User: The target is a DUF465 domain-containing protein from Cupriavidus, or one domain of it, and the binder is an antibody Fv.

Target sequence: MHPALEVTRNIEEDLEDLDETDQAIERLGKRIDAQQQRIAHLKRDGIASETAEQIRANMCDSLKELIMHRALVMHAITYRH

Starting design: VH: EVQLQQSGAELVRPGALVKLSCKASGFSIIASDIHWVKQRPEQGLELIGWINPYTGLTIYDPKFQDKASITADTSSNTAYLQLSSLTSEDTAVYYCAREGKDNQFYWGQGTTLTVSS VL: DIKMTQSPSSMSASLGESVTITCKASRDVSIEVSWYQQKPWKSPKTLIYYASMLADGVPSRFSGSGSGQDYSLTISSLESDDTATYYCLQLNYDPLTFGSGTKLELK

Co-folded model of the target and the binder:
Amino acid sequence: MHPALEVTRNIEEDLEDLDETDQAIERLGKRIDAQQQRIAHLKRDGIASETAEQIRANMCDSLKELIMHRALVMHAITYRH
Amino acid sequence: EVQLQQSGAELVRPGALVKLSCKASGFSIIASDIHWVKQRPEQGLELIGWINPYTGLTIYDPKFQDKASITADTSSNTAYLQLSSLTSEDTAVYYCAREGKDNQFYWGQGTTLTVSS
Amino acid sequence: DIKMTQSPSSMSASLGESVTITCKASRDVSIEVSWYQQKPWKSPKTLIYYASMLADGVPSRFSGSGSGQDYSLTISSLESDDTATYYCLQLNYDPLTFGSGTKLELK
């Protein structure tokens, strides 16, 4: 990831990257909510939920990384304007 | 132009391992989710799993968790599907699809895998 | 896992008619449903996303509707080019799951 953000980009590429990143954040946020609902159902039914909880944790870690990426893209856009 | 170009047809023996590729051009896969889909001859579509190439988050259908390994290399703008311990049930066309802007799928052309003794 | 029950499995219809294909989800999937067209030997093509949004370049005679557990694809003014297999996909719960498909043939 590091080298890709060091490459000179035009503004259109950065705006596309921002749009794609925002949609990825929104998608993953919805899937995290759905995963939480699945965890709640498993617990209510007395079924083991540890694998589902680990998946949600991995999703949350990925969301944090995407938010950091968004911040880097926004900085690049601001710096060129 | 935006494209997903998949690797060529494979003919392999049972028990082998194969790695299929899906190269993007016209866009960066960094923020896209890349999905892999299986279609056996005359059968429907089955989702294998997906990856976010930037973060490495990978989600599998449990049916494929011991069969498939999905990876991506952002520097080559390429996603991969590795299939192990191949059997005749793995004979299929394998598609990659990008889910990105507008949450729409943009499909590659497919790779035919034939597992034959 | 979410089961998508798609019906019918196959159908025949005449040029100019309208047909409707349905998918029922085993749980509420909150309009996270897409529809795909697949012609023989070709990759699938996106028709509808978010249950009712028309993908770019898709004719307006294709339409999607639904909410909760019940979704449909309607094709009006059928043309010979509409001969294909149609699939729904739910995108709300992992693993993402397809319907079993509907083969449409024009007489």

What is the site like?

Expert: It is mostly helical, with acidic residues such as D19 and E20, basic ones such as R27, K30 and R31, and nonpolar ones such as A34, M59 and L66. All structures and binding outcomes here are computed, not measured. Numbering runs sequentially along each chain.

User: Where does light-chain Y93F land relative to the starting design?

Expert: On par in the prediction, so it is not kept. Phenylalanine still rests on target A34 but lacks the hydroxyl that hydrogen-bonds to target Q37. Elsewhere, heavy-chain S32 gains a hydrogen bond to target E20.

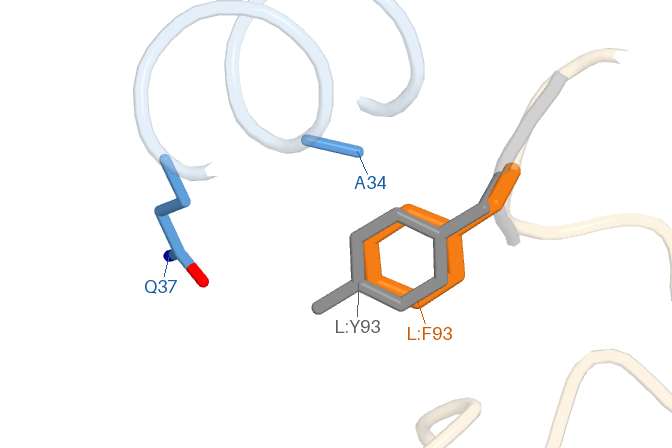
Light-chain Y93F, with the old side chain gray, the new one orange, and target A34 and Q37 blue. Each close-up shows one of several predicted models, with close polar atoms joined by dashes; the text goes by what most predictions agree on, which may be fewer bonds.

User: Could heavy-chain D33T with light-chain E32T weaken the interaction?

Expert: Yes, predicted binding is far weaker. The original residues form salt bridges with target R27 and K30 respectively, which neutral threonine cannot do. That may explain the drop, but the variant has no reliable pose to inspect.

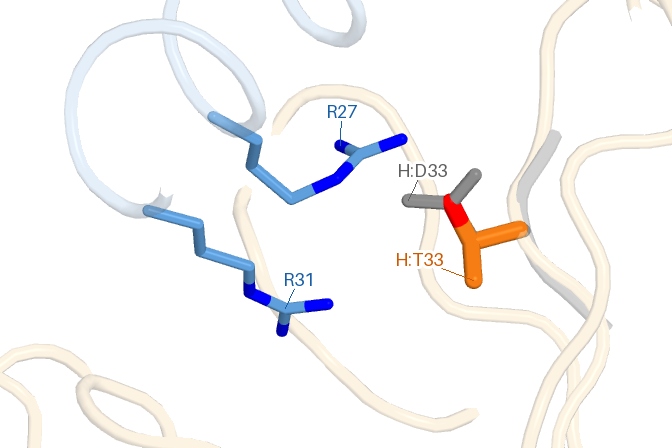
Heavy-chain D33T near target R27 and R31, overlaid on the earlier design's pose.

User: Would one anticipate poorer predicted binding from heavy-chain G100S with light-chain L91F and D94S?

Expert: Yes, much weaker binding is predicted. Heavy-chain S100 keeps the backbone hydrogen bond to target R27 and adds a bond to target E20. Both light-chain positions lose their faint contact with target R31, and light-chain L96 leaves it too, although heavy-chain D33 gains a salt bridge there. These mixed shifts single out no cause.

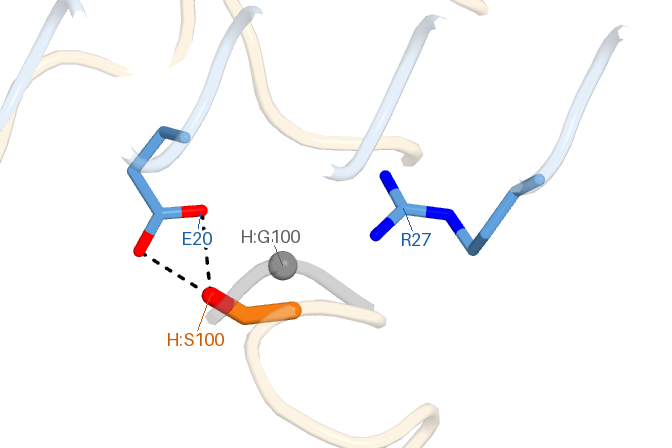
Heavy-chain G100S with target E20 and R27.

User: Where does the variant with heavy-chain Y54F and K101R land?

Expert: Far below the starting design in the prediction. Either ring lies against target E65 and H69. Arginine keeps lysine's salt bridge to target D19 but loses its packing on target Q23. The contacts hardly explain so large a drop.

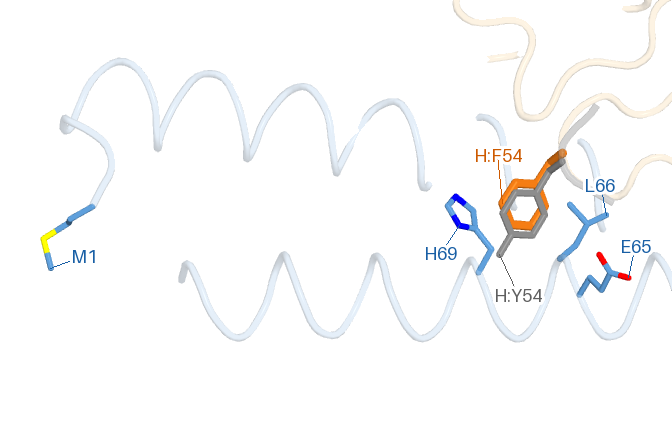
Heavy-chain Y54F with target E65, L66 and H69.

User: Could heavy-chain D33T and R98E with light-chain L91I weaken the interaction?

Expert: Yes, a large loss is predicted, with no dependable pose. The original heavy-chain residues pair with target R27 and E20 respectively, while the leucine only grazes target R31. Removing both salt bridges and placing an acid near target E20 is a plausible cause.

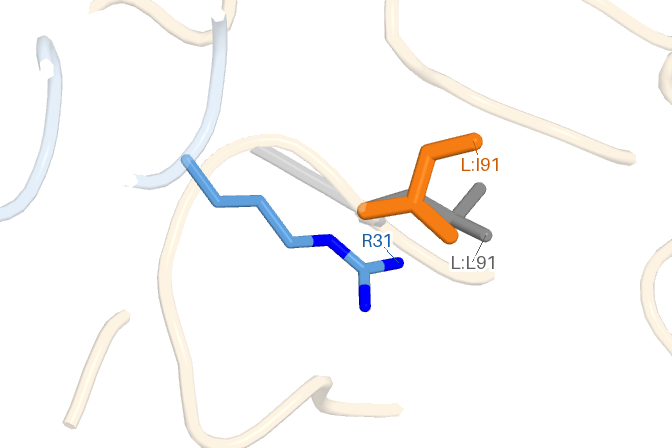
Light-chain L91I near target R31, overlaid on the earlier design's pose.

User: Would one anticipate poorer predicted binding from heavy-chain N103H with light-chain R27K and E32I?

Expert: Yes, far weaker binding is expected. Beforehand, the asparagine lies against target R27, the arginine brushes target H41, and the glutamate pairs with target K30. Isoleucine cannot replace that salt bridge, but the variant's placement is too uncertain to confirm a cause.

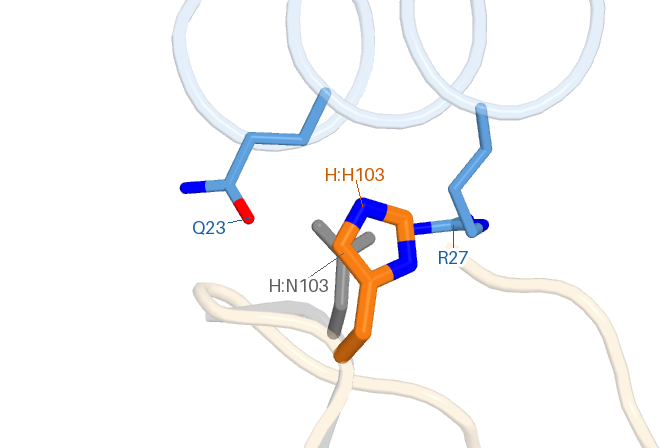
Heavy-chain N103H near target Q23 and R27, overlaid on the earlier design's pose.

User: Where does light-chain N92I with Y93R land?

Expert: Far below the starting design in the prediction, without a trustworthy pose. The asparagine only skims target R31 and A34, whereas the tyrosine engages target A34 and Q37. Trading its ring for a positive charge may suit this arginine-rich stretch poorly.

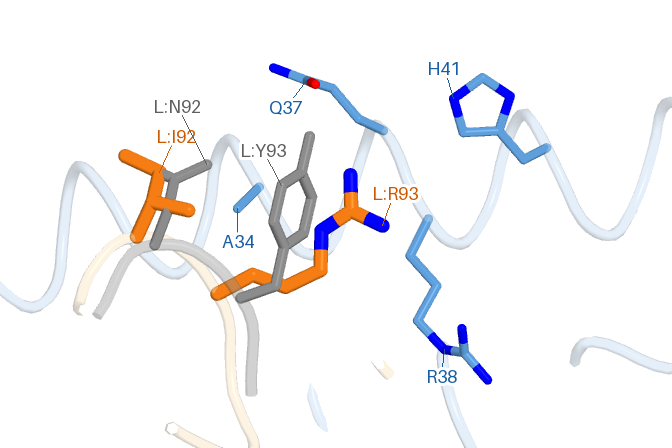
Light-chain N92I and Y93R near target A34, Q37, R38 and H41, overlaid on the earlier design's pose.

User: Could heavy-chain N52L with light-chain N92F weaken the interaction?

Expert: Unlikely; they are predicted to strengthen it, and this becomes the best design so far. Both asparagines hardly reach the target, whereas leucine packs against target L66 and phenylalanine against target A34 and Q37. Nonpolar side chains probably fill these spaces better, though neither change is tested alone. Heavy-chain A31 also gains a backbone hydrogen bond to target R27, and heavy-chain D33 a salt bridge to target R31.

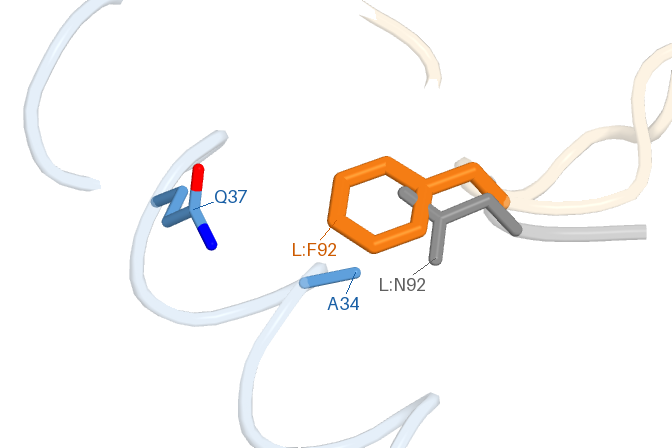
Light-chain N92F with target A34 and Q37.

User: Would one anticipate poorer predicted binding on adding heavy-chain D33G and light-chain R27N?

Expert: Yes, weaker binding is predicted. Glycine gives up the salt bridges to target R27 and R31. In the best design so far, the light-chain arginine hydrogen-bonds to target H41 and pairs with target D45, while asparagine only grazes H41. These losses apparently outweigh removing a positive charge beside target R44.

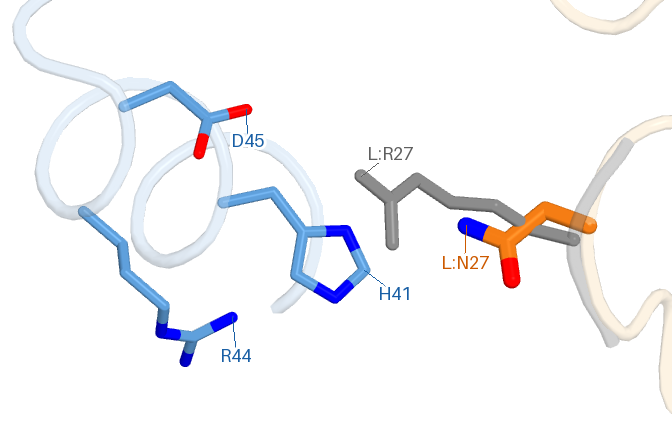
Light-chain R27N with target H41, R44 and D45.

User: Where does heavy-chain R98F land relative to the best design so far?

Expert: Below it in the prediction. The arginine only brushes target E20 in this design, and phenylalanine makes no lasting contact. Longer-range attraction or support of the antibody's loop may matter, but the contacts do not settle it.

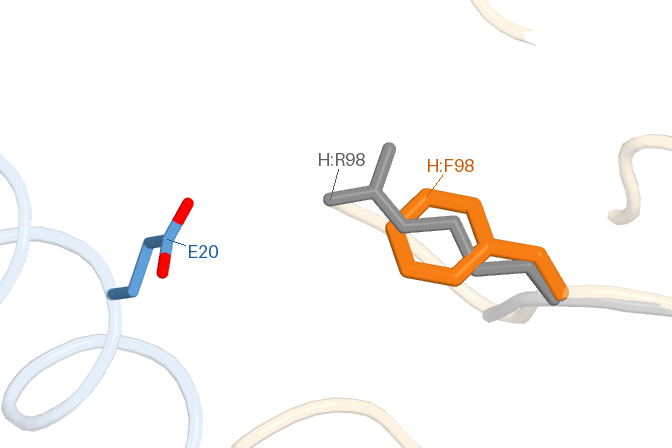
Heavy-chain R98F with target E20.

User: Could light-chain D94E weaken the interaction?

Expert: Unlikely; predicted binding stays similar, and the change is not kept. Aspartate forms a salt bridge with target R31, while the longer glutamate merely skims target R31, Q35, R38 and M59. That particular bridge seems dispensable.

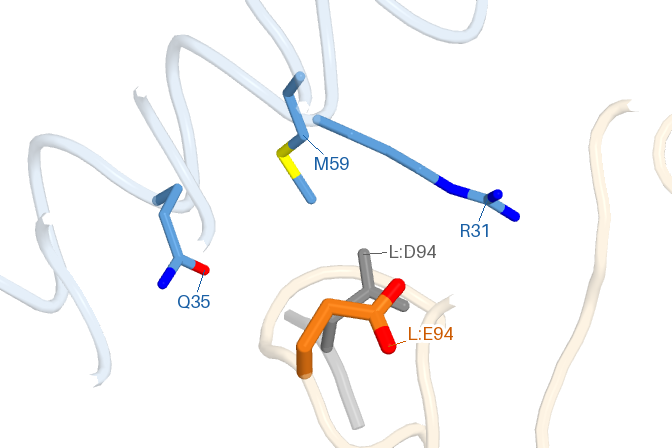
Light-chain D94E with target R31, Q35 and M59.

User: Would one anticipate poorer predicted binding from light-chain Y93F on the best design so far?

Expert: No, better binding is expected, and the change is kept. The ring stays against target A34 and R38, and packing replaces the hydrogen bond at target Q37. The same change is neutral in the starting design, so its value seems to depend on context, perhaps the neighbouring light-chain F92.

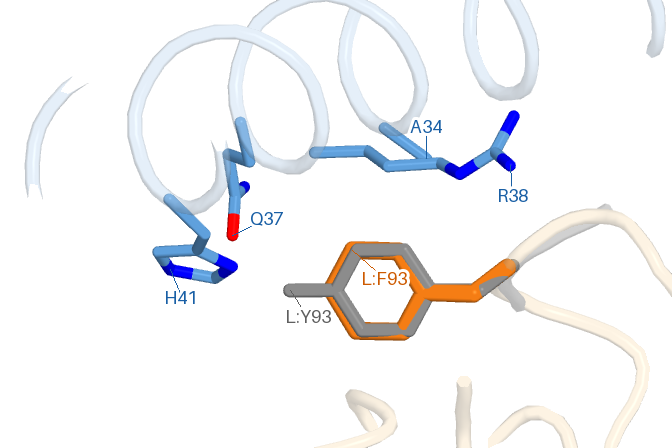
Light-chain Y93F with target A34, Q37, R38 and H41.

User: Where does the variant with heavy-chain I30K and A31S plus light-chain D94E land?

Expert: Above the best design so far in the prediction, so all three carry forward. Where isoleucine has no stable contact, lysine forms a salt bridge with target D17, despite the nearby positive charge of target R9. Serine keeps alanine's contacts with target E20 and R27. Glutamate trades the bridge to target R31 for a backbone hydrogen bond to target R38. The lysine is a plausible contributor, but its effect is not isolated.

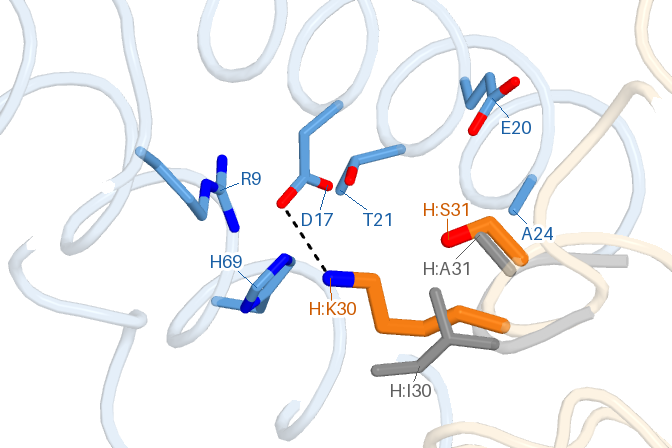
Heavy-chain I30K and A31S with target R9, D17, E20 and nearby residues.

User: Could heavy-chain S31L and D33N with light-chain F92H weaken the interaction?

Expert: Unlikely; binding is predicted to stay similar, and the changes are not kept. Leucine extends the packing from target E20 to T21 and A24. Asparagine loses the salt bridges to target R27 and R31, and histidine keeps target A34 but loses Q37. The gains and losses may cancel.

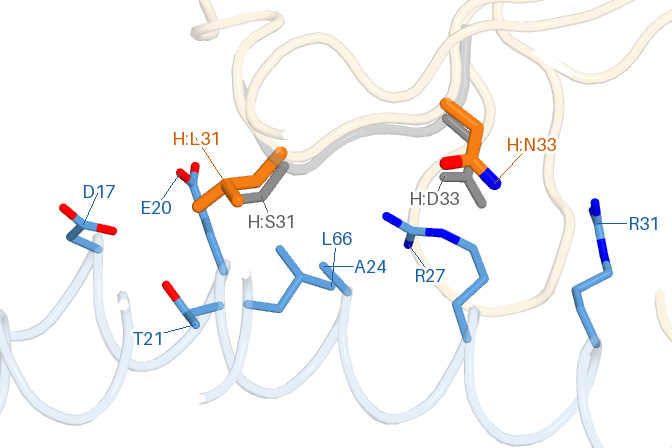
Heavy-chain S31L and D33N with target E20, T21, A24, R27 and R31.

User: Would one anticipate poorer predicted binding from heavy-chain L57V with light-chain E94I?

Expert: Yes, much weaker binding is predicted. The shorter valine keeps target N58 and S62 but no longer reaches M59. Isoleucine lies against target R31 in place of the backbone bond to target R38. Elsewhere, light-chain R27 loses its salt bridge to target D45 and light-chain Y50 its hydrogen bond to target K30, while other contacts form. Either change could be responsible.

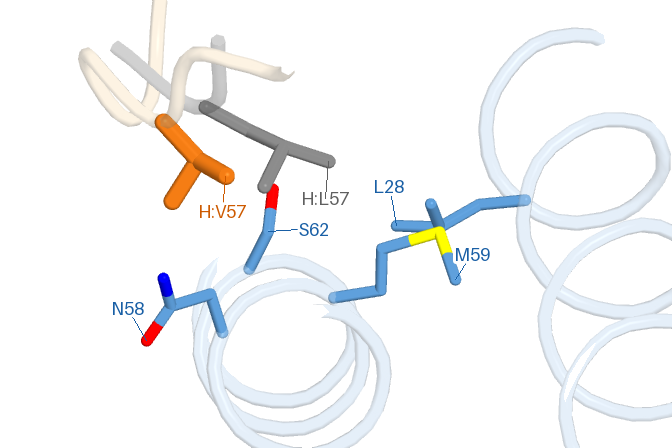
Heavy-chain L57V with target L28, N58, M59 and S62.

User: Which design comes out best overall?

Expert: The one carrying heavy-chain I30K, A31S and N52L with light-chain N92F, Y93F and D94E. It is predicted to bind far better than the start, with a confidently modelled interface.

Final design: VH: EVQLQQSGAELVRPGALVKLSCKASGFSIKSSDIHWVKQRPEQGLELIGWILPYTGLTIYDPKFQDKASITADTSSNTAYLQLSSLTSEDTAVYYCAREGKDNQFYWGQGTTLTVSS VL: DIKMTQSPSSMSASLGESVTITCKASRDVSIEVSWYQQKPWKSPKTLIYYASMLADGVPSRFSGSGSGQDYSLTISSLESDDTATYYCLQLFFEPLTFGSGTKLELK

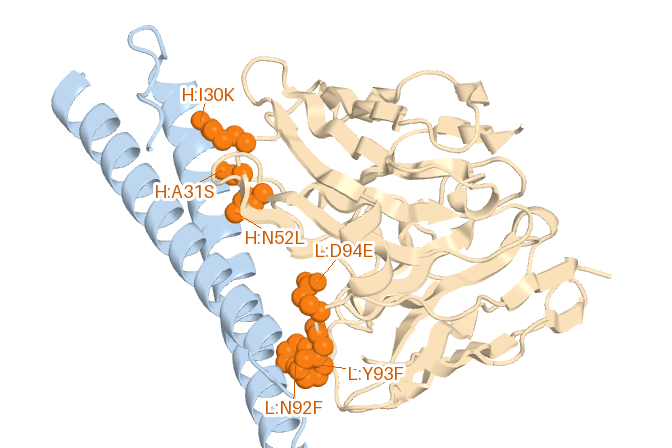
The final complex, with the target pale blue, the binder pale orange, and side chains that differ from the start as orange spheres.

User: What does this target want from a binder?

Expert: The predictions favor complementary charges combined with nonpolar packing. Acidic heavy-chain D33 and E99 meet target R27 and R31, supported by backbone hydrogen bonds from heavy-chain S31 and G100 and by the ring of heavy-chain W50. Basic heavy-chain K30 and K101 pair with target D17 and D19, and light-chain R27 with target D45.

For packing, they favor leucines at heavy-chain 52 and 57, which join heavy-chain Y54 and T55 along the target's N58 to H69 stretch, and phenylalanines at light-chain 92 and 93 over target A34 and Q37.

They disfavor phenylalanine in place of heavy-chain R98. Shortening heavy-chain L57, putting arginine at light-chain 93, and removing the acids at light-chain 32 and 94 or heavy-chain 33 also look risky, though that evidence comes from combined changes. The loss of heavy-chain D33 is tolerated only in a variant that uses the similarly shaped asparagine and adds packing nearby.